# Fitting a minibinder to a Micrococcales deaminase

A phenylalanine on one helix of the target, a deaminase from Micrococcales, marks a hydrophobic patch bordered by charged side chains. A 70-residue minibinder faces this patch, mainly with its third helix.

Target sequence: MAAPLIYFSTVSLDGYREDADGRFDWSSPDEEVHGFINELFAPVTLHLYGRRNHDIMMFWDETSPDELEGASREWGRYWNGVDKVIYSRTLTETPMRRARLRADFDIDEVRRWKAESDAPIGIGGGELASVAARAGVVDELHMIVTPTLLGGGTPYLDHGIRRELELLDERRFAGGSVYLRYRIA

Starting binder: MKVDLEKFPPKQQKLIKKMLKDLEENPELLEYFGDKFREIVSNPGKYSTYEVQNLYFTIFVNRYLIEARR

Modelled complex:
């Protein structure tokens, strides 16, 4: 059986991963939610990211885990040890640990990795995840719905993707966020 | 901006120093995050290290994205 490709993002109740200004600070997890995210990603051994997600995640490479506390420290340790593939036509090198650069997103390469992997593969960034979803290679949608209405911004997935989903799991957090896990096929 | 760093735990001191450098070098970041930063540094003991980390993460990411646009 092929390993699942999973897309995770925090999202507003009205479906946006970034607000109209391109900000996502309104979605920052508290300790409970961050601890859950650490558990969710613990089995993931490979991450596929576009340029924007690469730039965001550089925080974890440029900040030593020893400078952090709690779930952030644990995430930093995990992140520094996991493999990444970064898709960008403009980035020619990166200091990101264990990262490989690719100019183009290749669906057949992703299918091969899914067939070869014993562990889930993560895909990050809504644009990259949307390409993968249109190609039918995304297996699961994971989200933490924050208790926020943004009234606009960047959607969780690009417009024009219509699929029926099967709910696999859900969890309510004390701060009002809700985790949802769906199969997409 | 002047901050009495000795009033904060060592981990918070390091984070505050990094944020202060970013804010002083980037007027756009100071415009967006200066009020929250001033709230934290004016109230030693009020905010957990985790809460200070969250602001630093936000400032870091926005600095990186601003520099990438240029």
């Amino acid at each position: 059986m092929a390993a699942p490709l999973i897309y995770f993002s925090t999202v507003s109740l009205d479906g946006y991963r970034e607000d109209a200004d391109g900000r996502f600070d309104w979605s920052s997890p508290d300790e409970e939610v961050h601890g859950f995210i650490n558990e969710l990603f613990a089995p993931v051994t490979l991450h596929l990211y576009g340029r924007r997600n690469h730039d965001i995640m550089m925080f974890w490479d440029e900040t030593s885990p020893d400078e952090l506390e709690g779930a952030s420290r644990e995430w930093g340790r995990y992140w520094n040890g996991v493999d990444k593939v970064i898709y960008s036509r403009t980035l020619t090198e990166t200091p990101m640990r264990r990262a490989r650069l690719r100019a183009d997103f290749d669906i057949d390469e992703v299918r091969r990795w899914k067939a070869e992997s014993d562990a889930p593969i993560g895909i990050g960034g809504g644009e990259l995840a949307s390409v993968a979803a249109r190609a039918g290679v995304v297996d699961e949608l994971h989200m933490i719905v924050t208790p926020t209405l943004l009234g606009g911004g960047t959607p969780y997935l690009d417009h024009g993707i219509r699929r029926e989903l099967e709910l696999l799991d859900e969890r309510r957090f004390a701060g009002g966020s809700v985790y949802l896990r769906y199969r997409i096929a | 901006m002047k901050v009495d760093l000795e009033k904060f735990p060592p981990k918070q001191q390091k984070l505050i120093k990094k944020m202060l450098k970013d804010l002083e070098e980037n007027p756009e970041l100071l415009e967006y995050f200066g009020d929250k930063f001033r709230e934290i540094v004016s109230n030693p003991g009020k905010y957990s290290t985790y809460e200070v980390q969250n602001l630093y993460f936000t400032i870091f990411v926005n600095r990186y994205l601003i520099e990438a646009r240029r």

All structures are computed rather than measured, as is every verdict on whether binding rises, falls or holds. Each mutant is made from and compared with the template, the best design so far, and its edits carry forward only if it ranks higher.

## Along the binder's third helix

True or false: does Y50N strengthen binding?

Result: False; predicted binding is essentially unchanged. The tyrosine lies against target D30 and E31 and hydrogen-bonds to H34 and the P29 backbone, while asparagine only grazes the target. The contacts do not explain why this loss is tolerated.

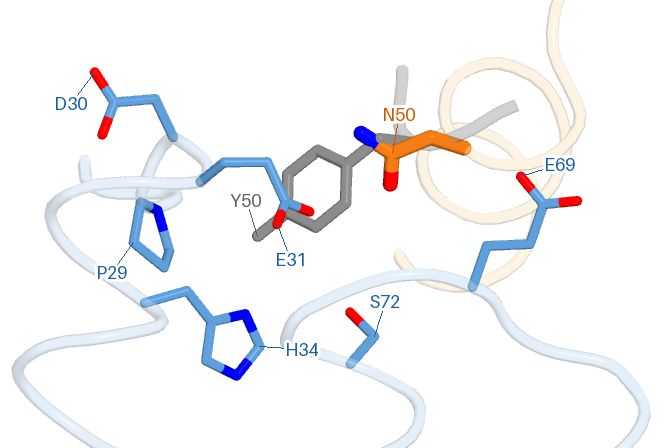
Y50N near target P29, D30, E31 and H34, with the old side chain gray, the new one orange and target residues blue. Here and below, any dashes link polar atoms that lie close in one sampled model; the text goes by what most predictions agree on, which may be fewer bonds.

If the binder carried L65K, would binding get stronger?

Result: No, it is expected to stay about the same. Leucine rests against target R52. Lysine hydrogen-bonds to the target's G22 backbone but brings a positive charge near R52, and the effects may cancel.

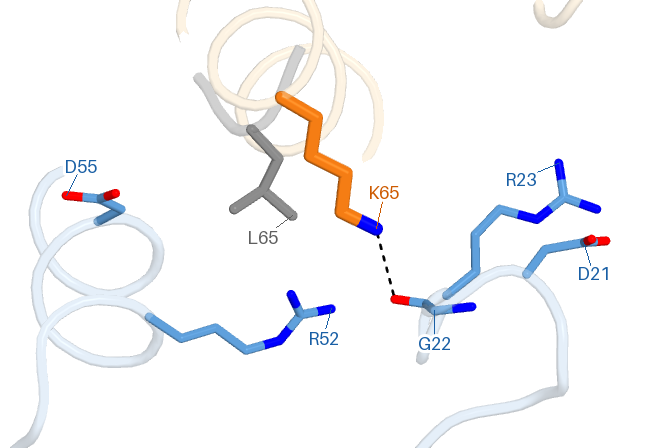
L65K beside target G22 and R52.

Is L65I bad news for binding?

Result: No, the prediction is neutral. Isoleucine, which branches closer to the backbone, only brushes target D21, G22 and R52. Leucine's closer fit against R52 seems to be worth little.

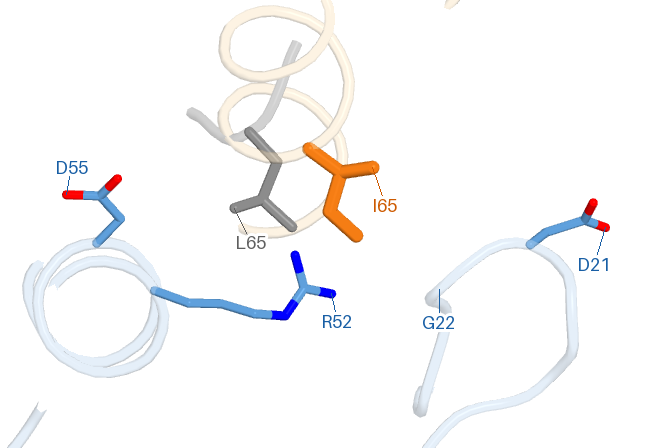
L65I with target D21, G22 and R52.

How does L65A rate?

Result: Most likely neutral, by prediction. Alanine gives up target R52 and finds no lasting partner. Together with lysine and isoleucine, it suggests that this position contributes little.

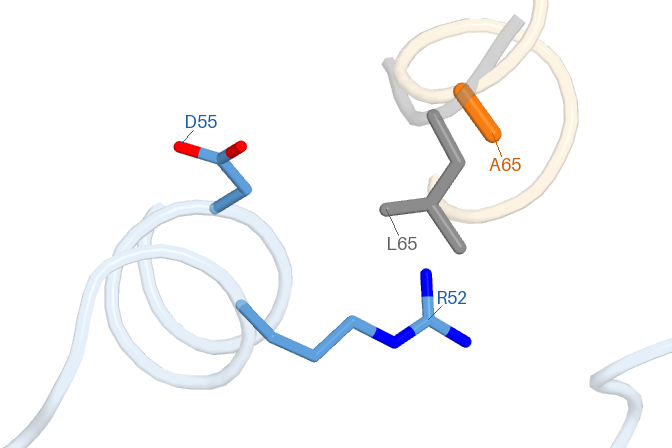
L65A near target R52 and D55.

True or false: does F57M improve binding?

Result: False; computed binding hardly moves. The binder's phenylalanine nestles among target F24, F59 and W60. Flexible, hydrophobic methionine keeps F59 and W60, which appears sufficient.

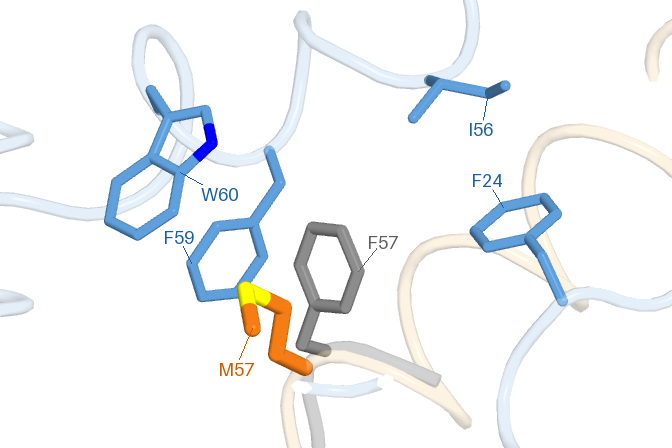
F57M among target F24, F59 and W60.

Would F57Y make binding stronger?

Result: No, modelled binding stays about level. Tyrosine likewise loses target F24 while its ring stays against F59 and W60, so the added hydroxyl seems to be accommodated.

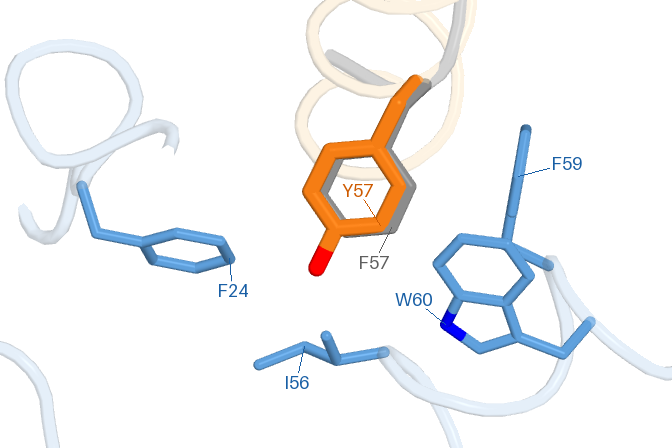
F57Y facing target F24, F59 and W60.

Does T58F spell trouble for binding?

Result: No, good news: predicted binding rises, and T58F enters the template. Threonine meets only target D25, whereas the ring also spans F24 and S28. Binder Y32 and N54 gain hydrogen bonds to target D25 and S28, respectively. Fuller coverage of this loop plausibly explains the gain.

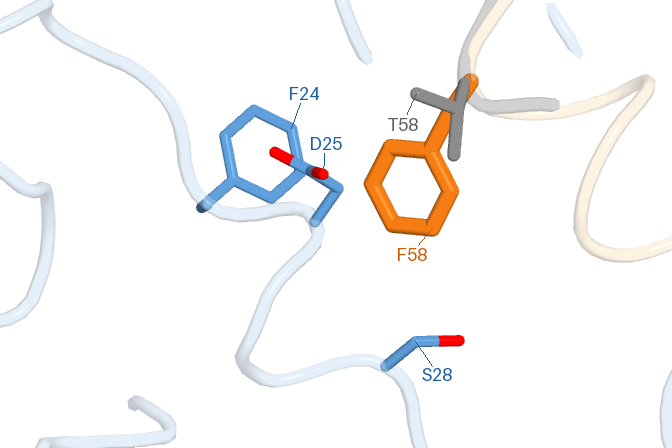
T58F alongside target F24, D25 and S28.

What is the verdict on V61A?

Result: Probably neutral for predicted binding. Alanine still reaches valine's partners, target F24 and I56, so a smaller hydrophobic side chain apparently serves here.

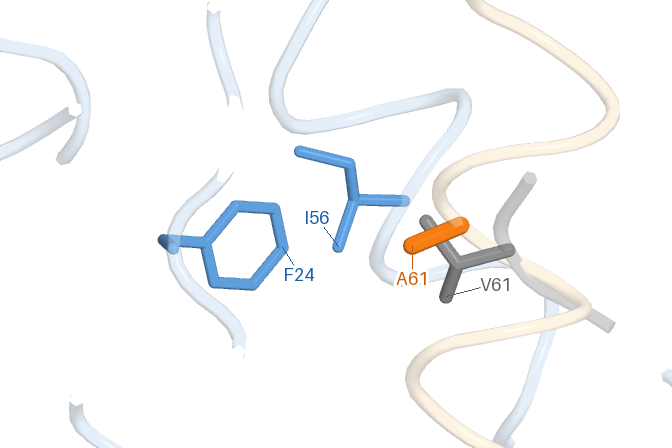
V61A next to target F24 and I56.

True or false: does Q53G tighten binding?

Result: True, predicted binding improves, and Q53G joins T58F in the template. Glutamine touches target L68 and E69 and hydrogen-bonds to S72 and the E69 backbone; glycine keeps none of this. However, binder Y50 now reaches target S72, and binder N54 bonds to the target's P29 backbone. Removing the side chain may let its neighbours settle closer.

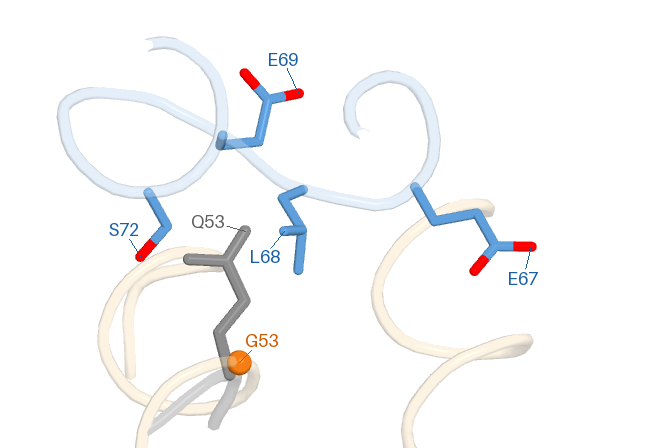
Q53G opposite target L68, E69 and S72.

## The aromatic patch and its charged borders

If the binder carried F57A, would it hold more tightly?

Result: No, binding is predicted to weaken instead. Alanine retains target F59 but cannot reach F24 or W60. Since methionine and tyrosine are tolerated, this position probably needs hydrophobic bulk more than a particular ring.

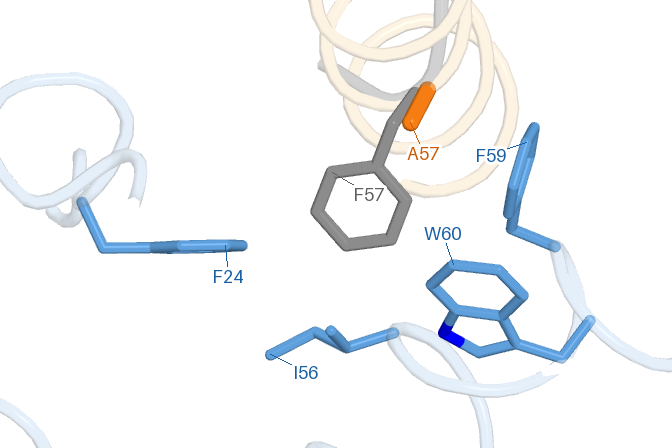
F57A amid target F24, I56, F59 and W60.

Is Y32M, in the second helix, bad news?

Result: No, computed binding is much the same. Methionine stays against target R23 but loses tyrosine's contact and hydrogen bond with D25. That bond may add little because water can satisfy the same groups.

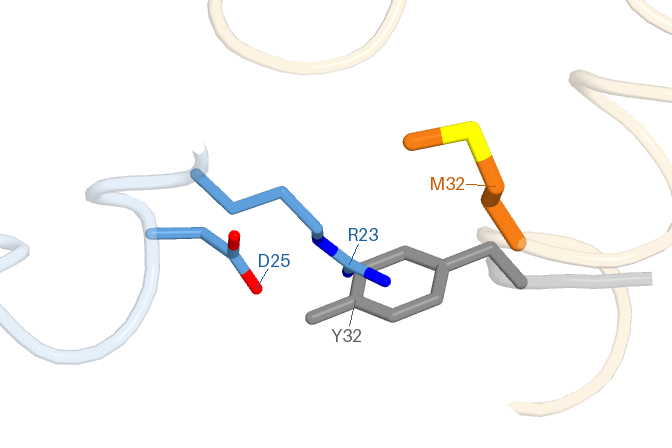
Y32M beside target R23 and D25.

How do F57E, F60L and V61I rate together?

Result: Very harmful, by prediction. Isoleucine keeps valine's partners, while leucine holds target F59 but loses M58 and E62. Glutamate loses target F24 and sets a charge against F59 and W60. Burying that charge is a likely cost, although this mutant cannot apportion blame.

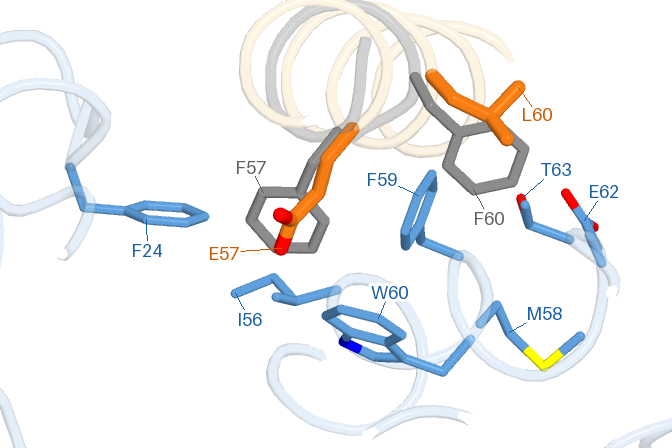
F57E and F60L with target F24, M58, F59, W60 and E62.

True or false: do N54V, F57L and F60Y together strengthen binding?

Result: False; predicted binding gets far weaker. Valine cannot form asparagine's hydrogen bonds to target S28 and the P29 backbone, and leucine loses target F24 and W60. Tyrosine keeps the old ring's partners and adds a hydrogen bond to target E62. Loosening both loop and patch may explain the drop, but no edit is isolated.

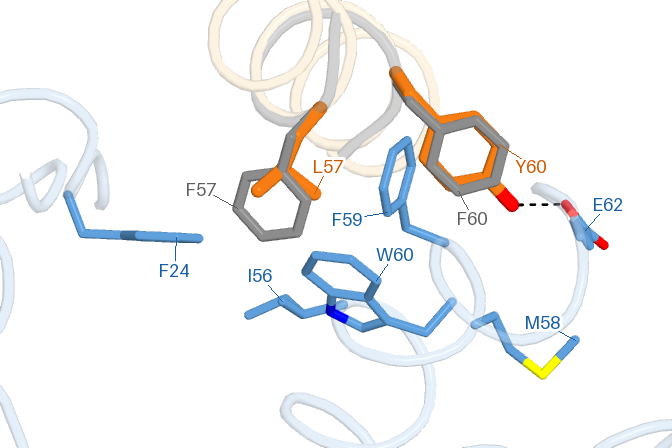
F60Y and F57L near target F24, F59, W60 and E62.

Would K11A, in the first helix, make binding stronger?

Result: No, it is expected to weaken. Lysine forms a salt bridge with target E69 and hydrogen-bonds to the backbones of D66 and L68, while alanine merely skims E67. Those interactions seem to outweigh lysine's closeness to the target's positive R73.

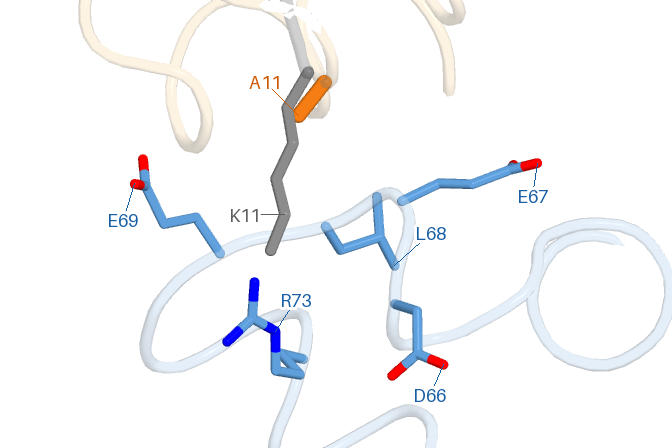
K11A by target D66, E67, L68, E69 and R73.

Is combining Y32M, Y56W and Y64F bad news?

Result: No, it is neutral news in the prediction. Methionine again keeps target R23 and loses D25, tryptophan takes over tyrosine's place against target F59, and phenylalanine keeps target D55 but leaves M58. These positions look tolerant, though opposing effects could be hidden.

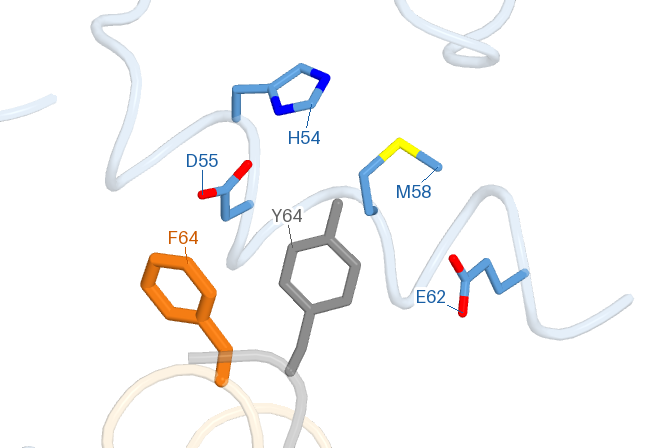
Y64F near target D55, M58 and E62.

How does K11H rate?

Result: Most likely harmful to modelled binding. Histidine still touches target E69 and bonds to the D66 backbone, but the salt bridge and the bond to L68 disappear. Shorter and mostly uncharged, it suggests, as alanine does, that lysine's reach and charge matter.

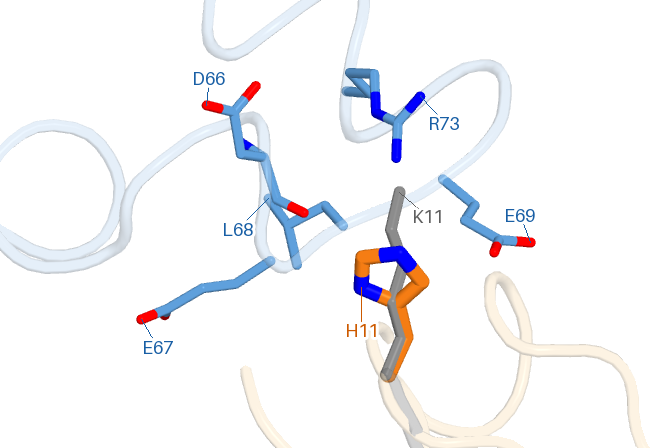
K11H facing target D66, L68 and E69.

## The target's F59 helix and S28 loop

True or false: does F60V strengthen binding?

Result: True, computed binding improves, and the template takes on F60V. Phenylalanine spreads over target M58, F59 and E62, whereas valine touches only F59. Binder Y64 leaves target D55, meets F59 and hydrogen-bonds to E62, so the smaller side chain may make room for a better fit nearby.

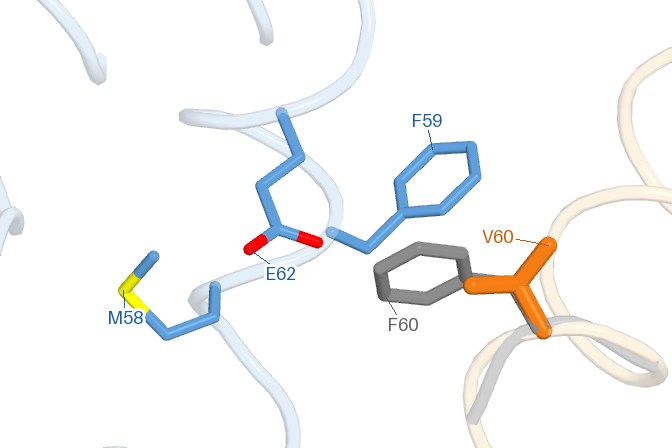
F60V with target M58, F59 and E62.

If the binder carried Y32M, N54Y and F58N, would binding get stronger?

Result: Yes, it is predicted to, and all three edits are kept. Methionine preserves the contact with target R23. Binder Y54 lies against target S28 and P29 in place of asparagine's hydrogen bonds, while binder N58 loses target F24, keeps D25 and hydrogen-bonds to S28. Ring and amide effectively trade places, which may suit the loop, but no single edit can take the credit.

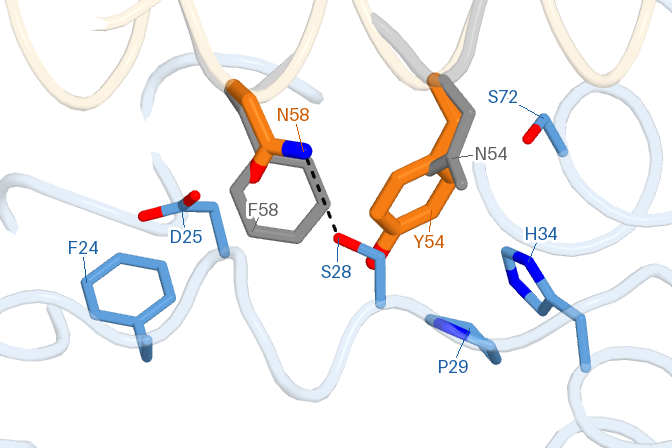
N54Y and F58N along target F24, D25, S28 and P29.

## The whole interface

The best design is this last mutant, predicted to bind far better than the start. It differs from the start by Y32M, Q53G, N54Y, T58N and F60V.

Best binder: MKVDLEKFPPKQQKLIKKMLKDLEENPELLEMFGDKFREIVSNPGKYSTYEVGYLYFNIVVNRYLIEARR

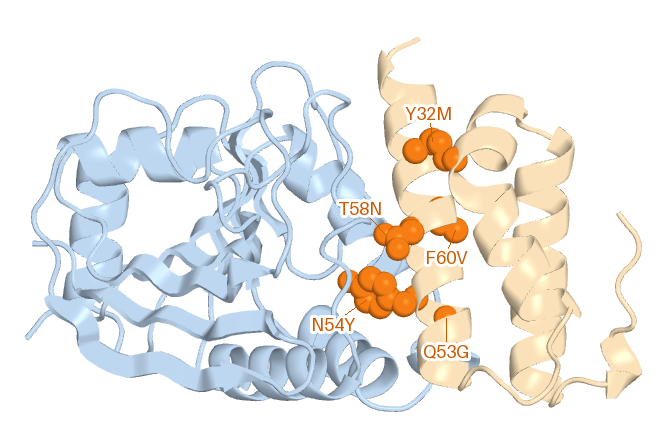
The final complex, target pale blue and binder pale orange, with side chains that differ from the start as orange spheres.

What does this target want from a binder?

The predictions favor a hydrophobic helix face around target F59, supplied by binder Y56, F57, V60, V61 and Y64. Binder position 57 needs a sizeable, largely nonpolar side chain that also reaches target W60: phenylalanine, methionine or tyrosine. At the acidic border, lysine is preferred at binder position 11, paired with target E69.

Along the target loop from F24 to P29, the predictions favor an aromatic ring and a hydrogen-bonding side chain, with binder Y54 and N58 in the best design. Smaller residues suit binder positions 53 and 60, here glycine and valine, while positions 32, 50, 61 and 65 show some latitude.

They argue against shrinking binder F57 to alanine or giving up the charge and reach of binder K11. A charge in the aromatic patch, or loosening patch and loop at once, also looks best avoided, though that evidence comes only from combined edits.